Q: What surface of the target, a DUF2958 domain-containing protein, does this nanobody cover?

Target sequence: MTLFFEDEYDQLLENGRNFNEASDDKPVVKLFMTNTNCCWLISEINPEYPEIAFGLCDLGMGFPELGFVDLNELRQARGFFRVLCRDENFEGAYPISVYAEAARNAQRIVTDEASLKEAAIKLKIS

Starting nanobody: QVQLQESGGGLVQAGGSLRLSCAASGSISNANYVGWYRQAPGKQREFVAISDIRATAYAGSVKGRFTISRDNAKNTVYLQMNSLEPEDTAVYYCNVQDNSGSYWGQGTQVTVSA

Modelled complex:
Amino acid sequence: MTLFFEDEYDQLLENGRNFNEASDDKPVVKLFMTNTNCCWLISEINPEYPEIAFGLCDLGMGFPELGFVDLNELRQARGFFRVLCRDENFEGAYPISVYAEAARNAQRIVTDEASLKEAAIKLKIS
Amino acid sequence: QVQLQESGGGLVQAGGSLRLSCAASGSISNANYVGWYRQAPGKQREFVAISDIRATAYAGSVKGRFTISRDNAKNTVYLQMNSLEPEDTAVYYCNVQDNSGSYWGQGTQVTVSA
Repeated sequence: MTLFFEDEYDQLLENGRNFNEASDDKPVVKLFMTNTNCCWLISEINPEYPEIAFGLCDLGMGFPELGFVDLNELRQARGFFRVLCRDENFEGAYPISVYAEAARNAQRIVTDEASLKEAAIKLKIS
Repeated sequence: QVQLQESGGGLVQAGGSLRLSCAASGSISNANYVGWYRQAPGKQREFVAISDIRATAYAGSVKGRFTISRDNAKNTVYLQMNSLEPEDTAVYYCNVQDNSGSYWGQGTQVTVSA
């Protein structure tokens, strides 16, 4: 089962390749682990070591945060009832910083327009 | 073109510490990523640590024991390795990535004896 379609993988590589201090890419893929509260919004993969991704990480503990994600460790964390899945209905609409702000406010990753819009306004005021 | 040279490896007893250095021939101030990887004989290269302006991450096997840092004024990346275990024995490679490309050092051997 492929976590990324070819066009998503290419976008993730492009984002990682072009990363700089001003970068604030839209997340490309949402991943989740069944029978857990864990999910990830992924915006980049490392062009030299594509097993390392970057995104918004929510481990279901109330502290979603941006960081690097080791995709091999995610695959190894699968178990009898835990399956790592791609959310086929997700489409990134805002920069990942907006998702991070919305998640900080909600203490979990949220993708509804109202939460994202509020977070986007807050980031401009701040 | 940036060249990287690792140093600070060697033989150490389990429980000991080493500090690896990675000297760059040019500025690393604009590097997008700095990192450390390692390869034991007969194994694939594995991730140890990565850092950029946003975040730092470590492989699960080294969390709490290893610390990546850098000194832009000296154009040097560091890996502080504490509480070393025999399983940490490997050649350690420094990596720096910028918009122009990815640069690797030649590696420095770390050997941890029981």

A: It covers a patch of strands and the loops beside them. The target's Phe19, Ile52, Phe54 and Phe68 form a hydrophobic surface, with acidic Glu44 alongside, and the nanobody's CDR1 and CDR2 loops lie over it. CDR3 and the framework meet the target loop running from Asn46 to Tyr49. Numbering is sequential along each chain, with no antibody scheme. All structures and binding effects here are computed, not measured. Each variant carries swaps in the nanobody and is compared with the parent, the leading design at that point.

Q: What happens with Ala31 to Asn, in CDR1?

A: It brings a large predicted gain, and this variant becomes the parent. Ala31 has no lasting contact with the target, whereas Asn31 rests against the target's Asn20 and hydrogen-bonds to the backbone of Glu21. The binder's Asn30 also settles against Glu21, while its Asn32 loosens from the target's Phe19. A small amide seems well suited to this polar loop, where a methyl group cannot hydrogen-bond.

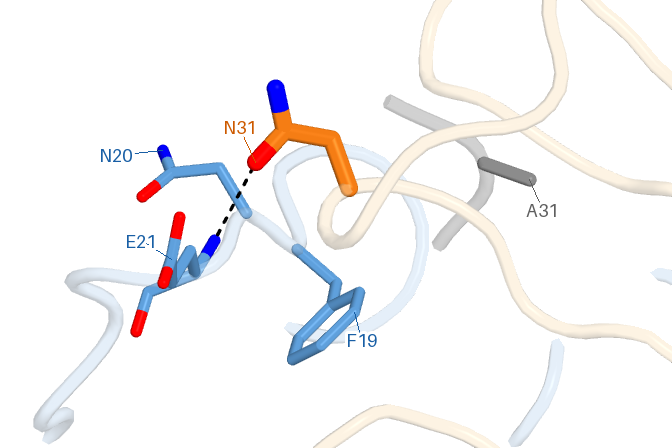
Ala31 to Asn beside target Phe19, Asn20 and Glu21, with the old binder laid onto the new pose, the old side chain gray, the new one orange and target residues blue. These views use one predicted model apiece and draw its polar contacts as dashes; the text follows the consensus of the predictions, so the two can differ.

Q: How about Asn31 to Arg, Tyr33 to Leu and Asp52 to Thr together?

A: This variant is much less likely to bind, by the model, and has no reliable placement on the target. In the parent, Asn31 holds the target's Asn20 and Glu21, Tyr33 hydrogen-bonds to Glu44 and the Gly16 backbone, and both Tyr33 and Asp52 lie against Phe19 and Phe68. With all three changed, no single swap can be blamed.

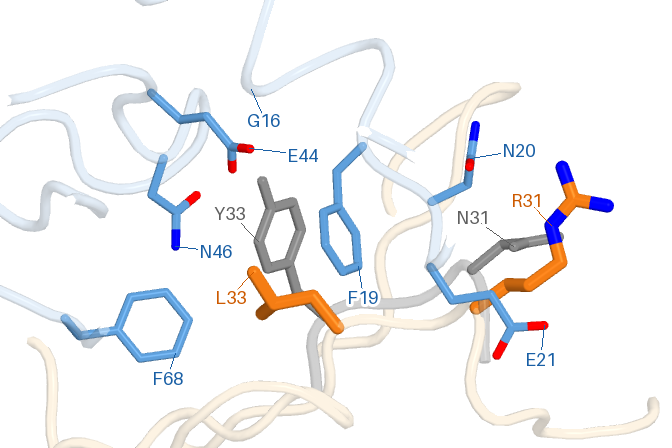
Tyr33 to Leu and Asn31 to Arg, near target Phe19, Asn20, Glu21, Glu44 and Phe68.

Q: What does Ala55 to Leu do in CDR2?

A: The predicted loss is large. Ala55 sets its methyl group against the target's Phe68, and with leucine the model cannot settle on a bound arrangement. Leucine suits an aromatic neighbor chemically, so the likely problem is a lack of room.

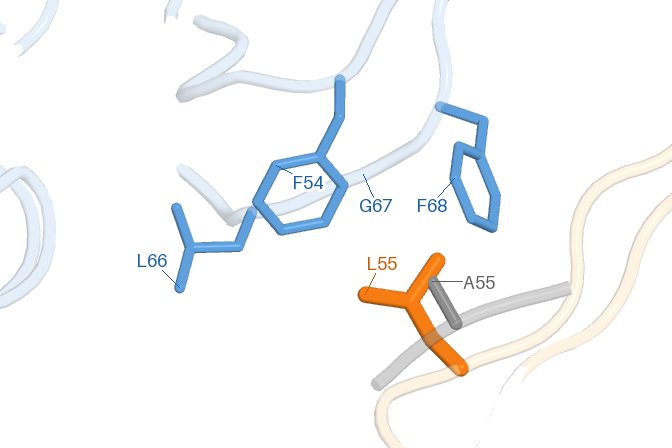
Ala55 to Leu, with target Phe54, Leu66, Gly67 and Phe68.

Q: And Asn30 to Ser, Asn31 to Ala and Asp52 to Asn?

A: That is expected to be a much weaker binder. Ser30 and Ala31 let go of the target's Asn20 and Glu21. Asn52 stays on Phe68 but trades Phe19 for Phe54. The binder's Arg54 loses its salt bridge to Glu44, and its Tyr33 leaves Gly16 and Phe19. New contacts from the binder's Asn32 to Gly16, Arg17 and Phe19 do not compensate. Undoing the helpful swap at 31 probably accounts for part of the loss.

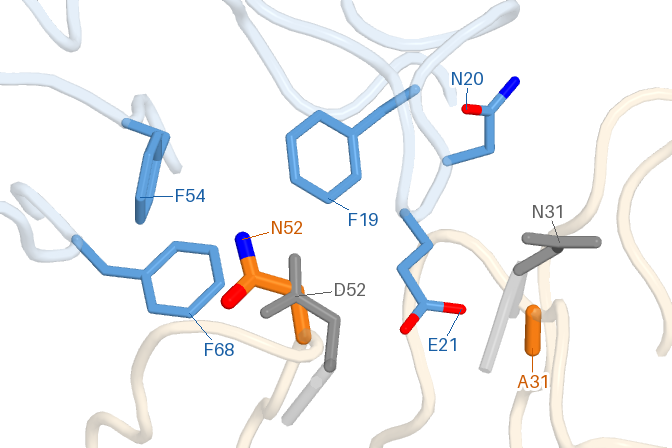
Asp52 to Asn and Asn31 to Ala, among target Phe19, Asn20, Glu21, Phe54 and Phe68.

Q: What comes of Asn31 to Trp with Arg54 to Met?

A: A large predicted loss, with no dependable model of the complex. The parent's Arg54 lies along the target's Phe19 and Phe54 and forms a salt bridge with Glu44. Methionine offers a greasy chain but no charge, while tryptophan puts a bulky ring where Asn31 meets the polar loop. Either could be responsible.

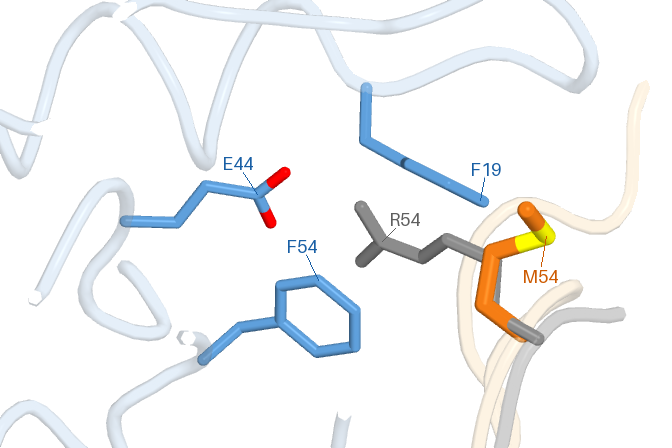
Arg54 to Met, laid onto the parent's pose, with target Phe19, Glu44 and Phe54.

Q: How does Tyr33 to Leu fare alongside Asn99 to Tyr in CDR3?

A: By the model, the pair is far less likely to bind. Leu33 keeps the target's Phe68 but gives up Phe19 and the hydrogen bonds to Gly16 and Glu44. Tyr99 only grazes Arg17, adding little over Asn99, and the binder's Asn30 no longer nestles against Glu21. Losing Phe19 may matter, though the swaps are not separated.

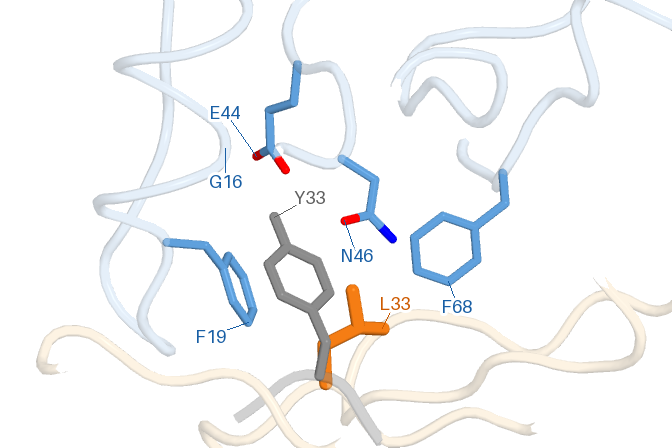
Tyr33 to Leu, with target Gly16, Phe19, Glu44 and Phe68.

Q: What about Ile50 to Asp, Arg54 to Gln and Ser102 to Pro?

A: The variant is expected to bind far more weakly, and its position on the target is uncertain. Aspartate puts a charge where Ile50 meets the target's hydrophobic Ile52 and Phe68. Glutamine cannot form the salt bridge to Glu44, and proline lacks the hydroxyl that Ser102 can offer Glu48. Their separate costs are unknown.

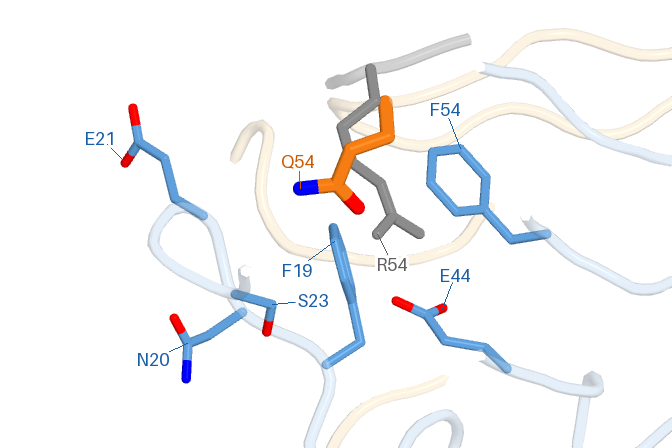
Arg54 to Gln, laid onto the parent's pose, near target Phe19, Glu44 and Phe54.

Q: What does Asp52 to Trp do by itself?

A: It causes a large predicted loss. Asp52 sits against the target's Phe19 and Phe68, which might look inviting for an aromatic ring, yet the model finds no convincing fit. Tryptophan may be too big, or the aspartate may help hold CDR2 in shape.

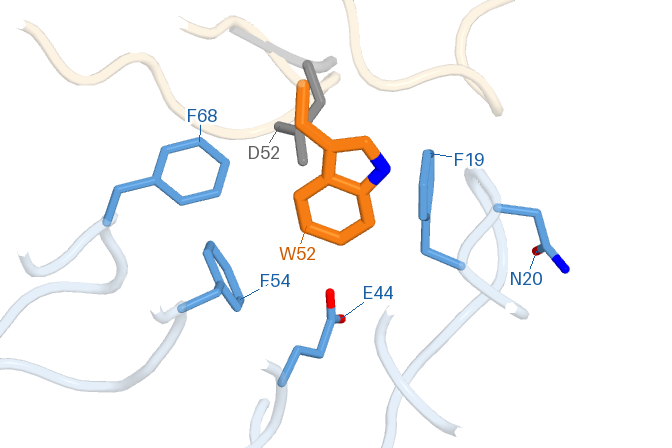
Asp52 to Trp, with target Phe19, Phe54 and Phe68.

Q: And Ile50 to Glu with Asn99 to Ser?

A: This is far less likely to bind, by the model, and no trustworthy complex emerges. Asn99 only brushes the target's Arg17 and Asn18, so suspicion falls on position 50. Burying a carboxylate against the target's Ile52 and Phe68 would strip away its water without supplying a partner.

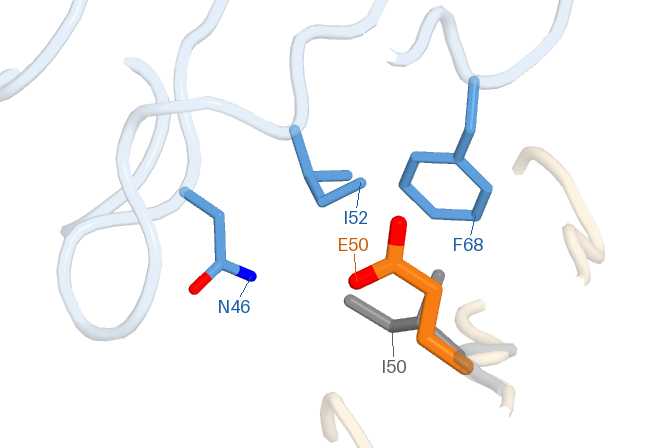
Ile50 to Glu, laid onto the parent's pose, with target Asn46, Ile52 and Phe68.

Q: What happens with Asp52 to Gly?

A: The model predicts a large loss and cannot place the nanobody with confidence. Glycine removes the side chain that touches the target's Phe19 and Phe68, and may loosen CDR2. Since both tryptophan and glycine fare poorly, the position seems to need something close to aspartate's shape or chemistry.

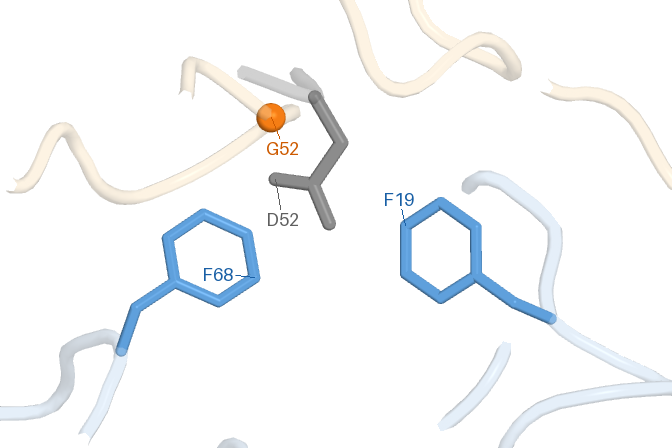
Asp52 to Gly, beside target Phe19 and Phe68.

Q: How does Ser102 to Arg, in CDR3, turn out?

A: It is expected to make a much weaker binder. Ser102 hydrogen-bonds to the target's Glu48, whereas Arg102 lies against Pro47 and Glu48 without forming a salt bridge. The binder's Asn99 moves against Asn18, and its Tyr33 loses the hydrogen bond to Gly16. The long side chain may nudge the loops out of place, with no charge pairing in return.

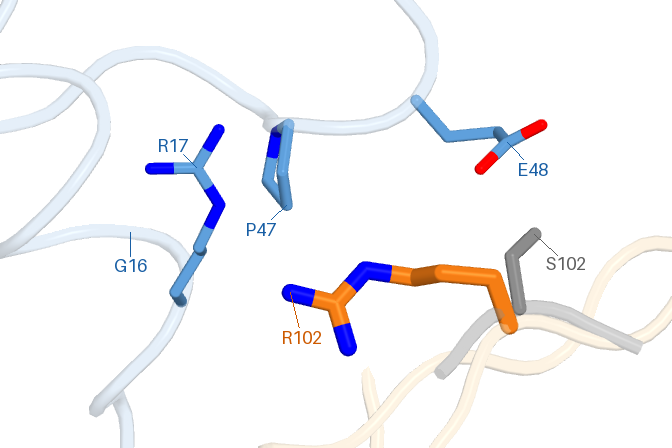
Ser102 to Arg, with target Gly16, Arg17, Pro47 and Glu48.

Q: What about Asn32 to Arg with Asn99 to Glu?

A: Together they give a large predicted loss. Asn32 only grazes the target's Phe19, and Arg32 makes no lasting contact. Glu99 skims the stretch from Arg17 to Asn20. The apparent damage is indirect: the binder's Asn30 and Asn31 lose contacts with Glu21, and Tyr33 loses its hydrogen bond to Gly16, suggesting that CDR1 shifts.

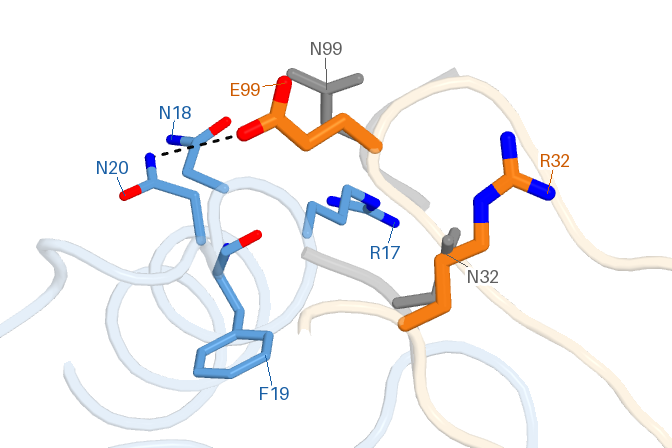
Asn99 to Glu and Asn32 to Arg, near target Arg17, Asn18, Phe19 and Asn20.

Q: And Asp52 to Trp, Arg54 to Leu and Asn99 to Tyr?

A: The model rates this variant much less likely to bind and gives it no clear placement. Trp52 alone already has that effect, and leucine also removes the charge that pairs with the target's Glu44. The result says little about Tyr99.

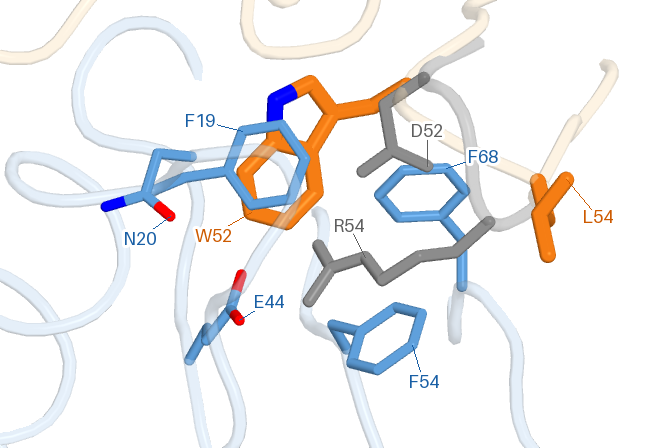
Asp52 to Trp and Arg54 to Leu, laid onto the parent's pose, with target Phe19, Glu44, Phe54 and Phe68.

Q: What comes of Tyr33 to Ile, Ala57 to Leu and Asn99 to Ser?

A: A predicted gain, so all three swaps enter the new parent. Ile33 keeps the target's Phe19 while giving up Phe68 and the hydrogen bonds to Gly16 and Glu44, so those are dispensable in this combination. The earlier Leu33 made the opposite trade between the rings. Leu57 stays against Phe68, perhaps covering it more fully than alanine, and Ser99 still only brushes Arg17 and Asn18. The contacts do not reveal which swap supplies the gain.

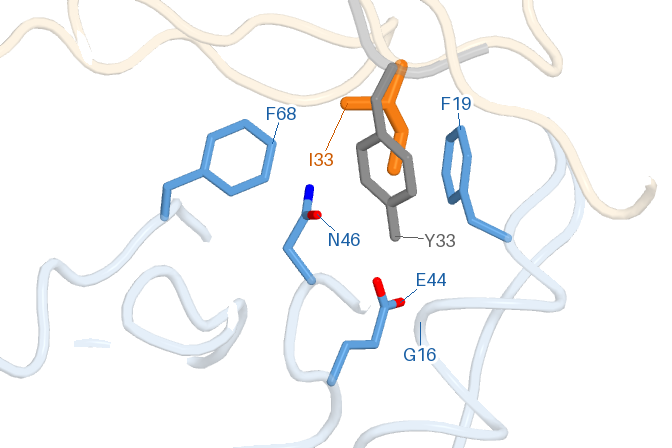
Tyr33 to Ile, with target Gly16, Phe19, Glu44 and Phe68.

Q: What does Ser99 to Gln do?

A: Predicted binding is essentially unchanged, and the parent keeps serine. The longer glutamine rests against the target's Asn18 and hydrogen-bonds to the backbone of Asn18 and Phe19. At this edge of the interface, such bonds may merely replace bonds to water.

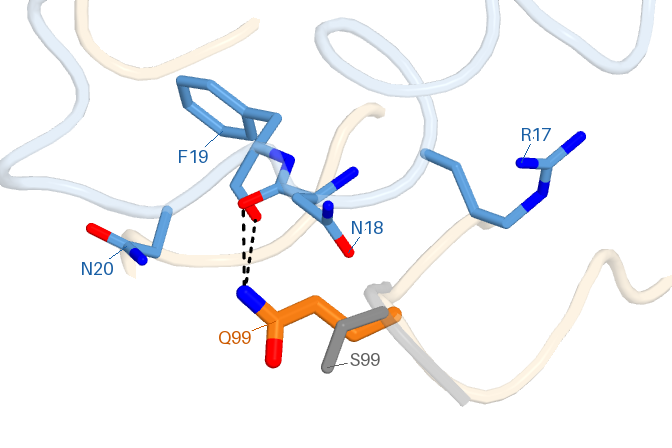
Ser99 to Gln, with target Arg17, Asn18, Phe19 and Asn20.

Q: How about Arg54 to Lys?

A: It is expected to be a far weaker binder. Like arginine, lysine lies along the target's Phe19 and Phe54 and forms a salt bridge with Glu44, so the contacts do not explain the drop. Arginine's flat guanidinium group may stack and hydrogen-bond in ways that lysine's tip cannot.

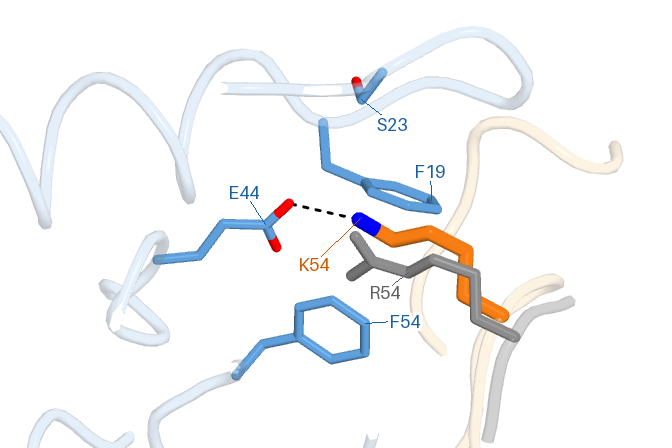
Arg54 to Lys, with target Phe19, Glu44 and Phe54.

Q: And Arg54 to Tyr with Asn95 to Thr?

A: The predicted loss is large, and the bound arrangement is uncertain. Tyrosine could in principle stack with the target's Phe19 and Phe54, but it brings no positive charge to Glu44. Asn95, in CDR3, only grazes the target's Glu48, making position 54 the likelier cause.

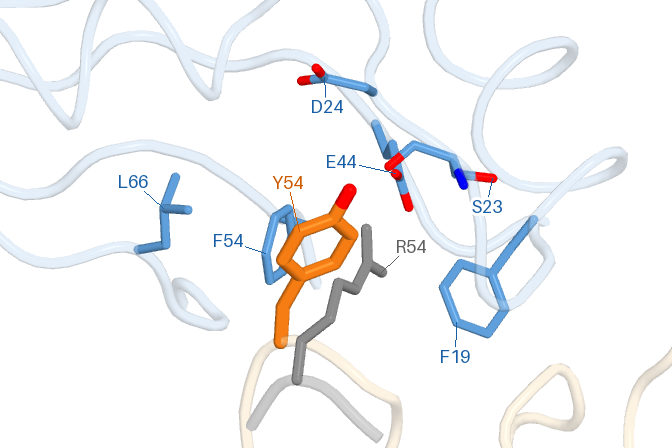
Arg54 to Tyr, laid onto the parent's pose, near target Phe19, Glu44, Phe54 and Leu66.

Q: What happens with Gln97 to Arg and Ser102 to Gly, both in CDR3?

A: The variant is more likely to bind, by the model, and becomes the parent. Gln97 hydrogen-bonds to the target's Asn46, whereas Arg97 lies against Pro47 and Glu48 and forms a salt bridge with Glu48. Gly102 gives up serine's hydrogen bond to that glutamate, possibly making room. The binder's Asn95 also closes on Glu48, its Leu57 reaches Val69, and its Phe47 gains a backbone hydrogen bond to Tyr49. The salt bridge is a plausible source of the gain, though neither swap is tested alone.

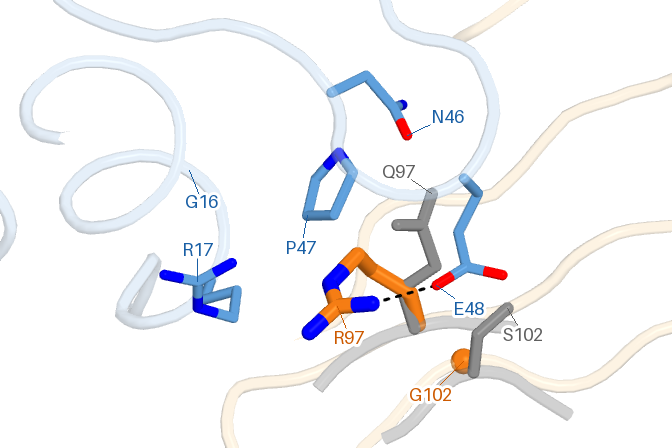
Gln97 to Arg and Ser102 to Gly, with target Asn46, Pro47 and Glu48.

Q: Which design is best overall?

A: The one carrying Asn31, Ile33, Leu57, Arg97, Ser99 and Gly102. It is expected to be a much stronger binder than the starting nanobody, and its interface is modelled with confidence.

Final nanobody: QVQLQESGGGLVQAGGSLRLSCAASGSISNNNIVGWYRQAPGKQREFVAISDIRATLYAGSVKGRFTISRDNAKNTVYLQMNSLEPEDTAVYYCNVRDSSGGYWGQGTQVTVSA

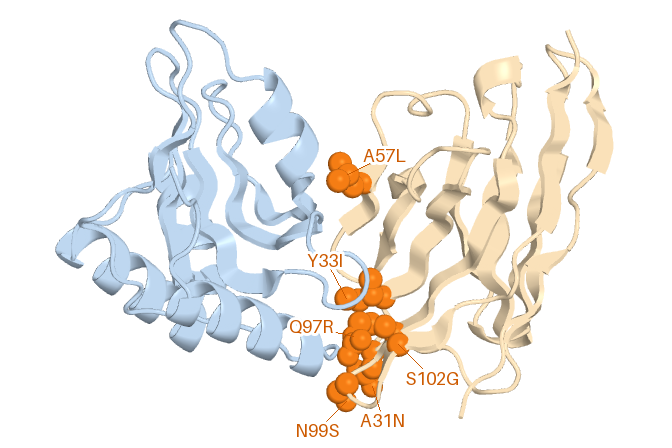
The whole final complex, with the target pale blue, the binder pale orange and side chains that differ from the start as orange spheres.

Q: So what does this target want from a binder?

A: The predictions favor a closely fitted CDR2 over the target's hydrophobic patch: hydrophobic Ile50 against Ile52 and Phe68, compact Asp52 against Phe19 and Phe68, small Ala55 against Phe68, and Arg54 reaching past Phe19 and Phe54 to Glu44. The binder's Ile33 and Leu57, which arrive together, provide hydrophobic cover for the target's Phe19 and Phe68.

Around that core, they favor polar partners. The binder's Asn31 gives the clearest single gain, holding the target's Asn20 and Glu21 with Asn30 beside it. Arg97, accompanied by Gly102, pairs with the target's Glu48. The framework's Tyr37 and Phe47 cover the target's Tyr49, and Trp104 meets Glu48, although no variant tests them. Binder position 99 accepts serine or glutamine about equally.

The predictions argue against extra bulk at binder positions 52 and 55, glycine at 52, arginine at 102, and replacing Arg54, even with lysine. Acidic side chains at 50 also look unfavorable, though they appear only alongside other swaps.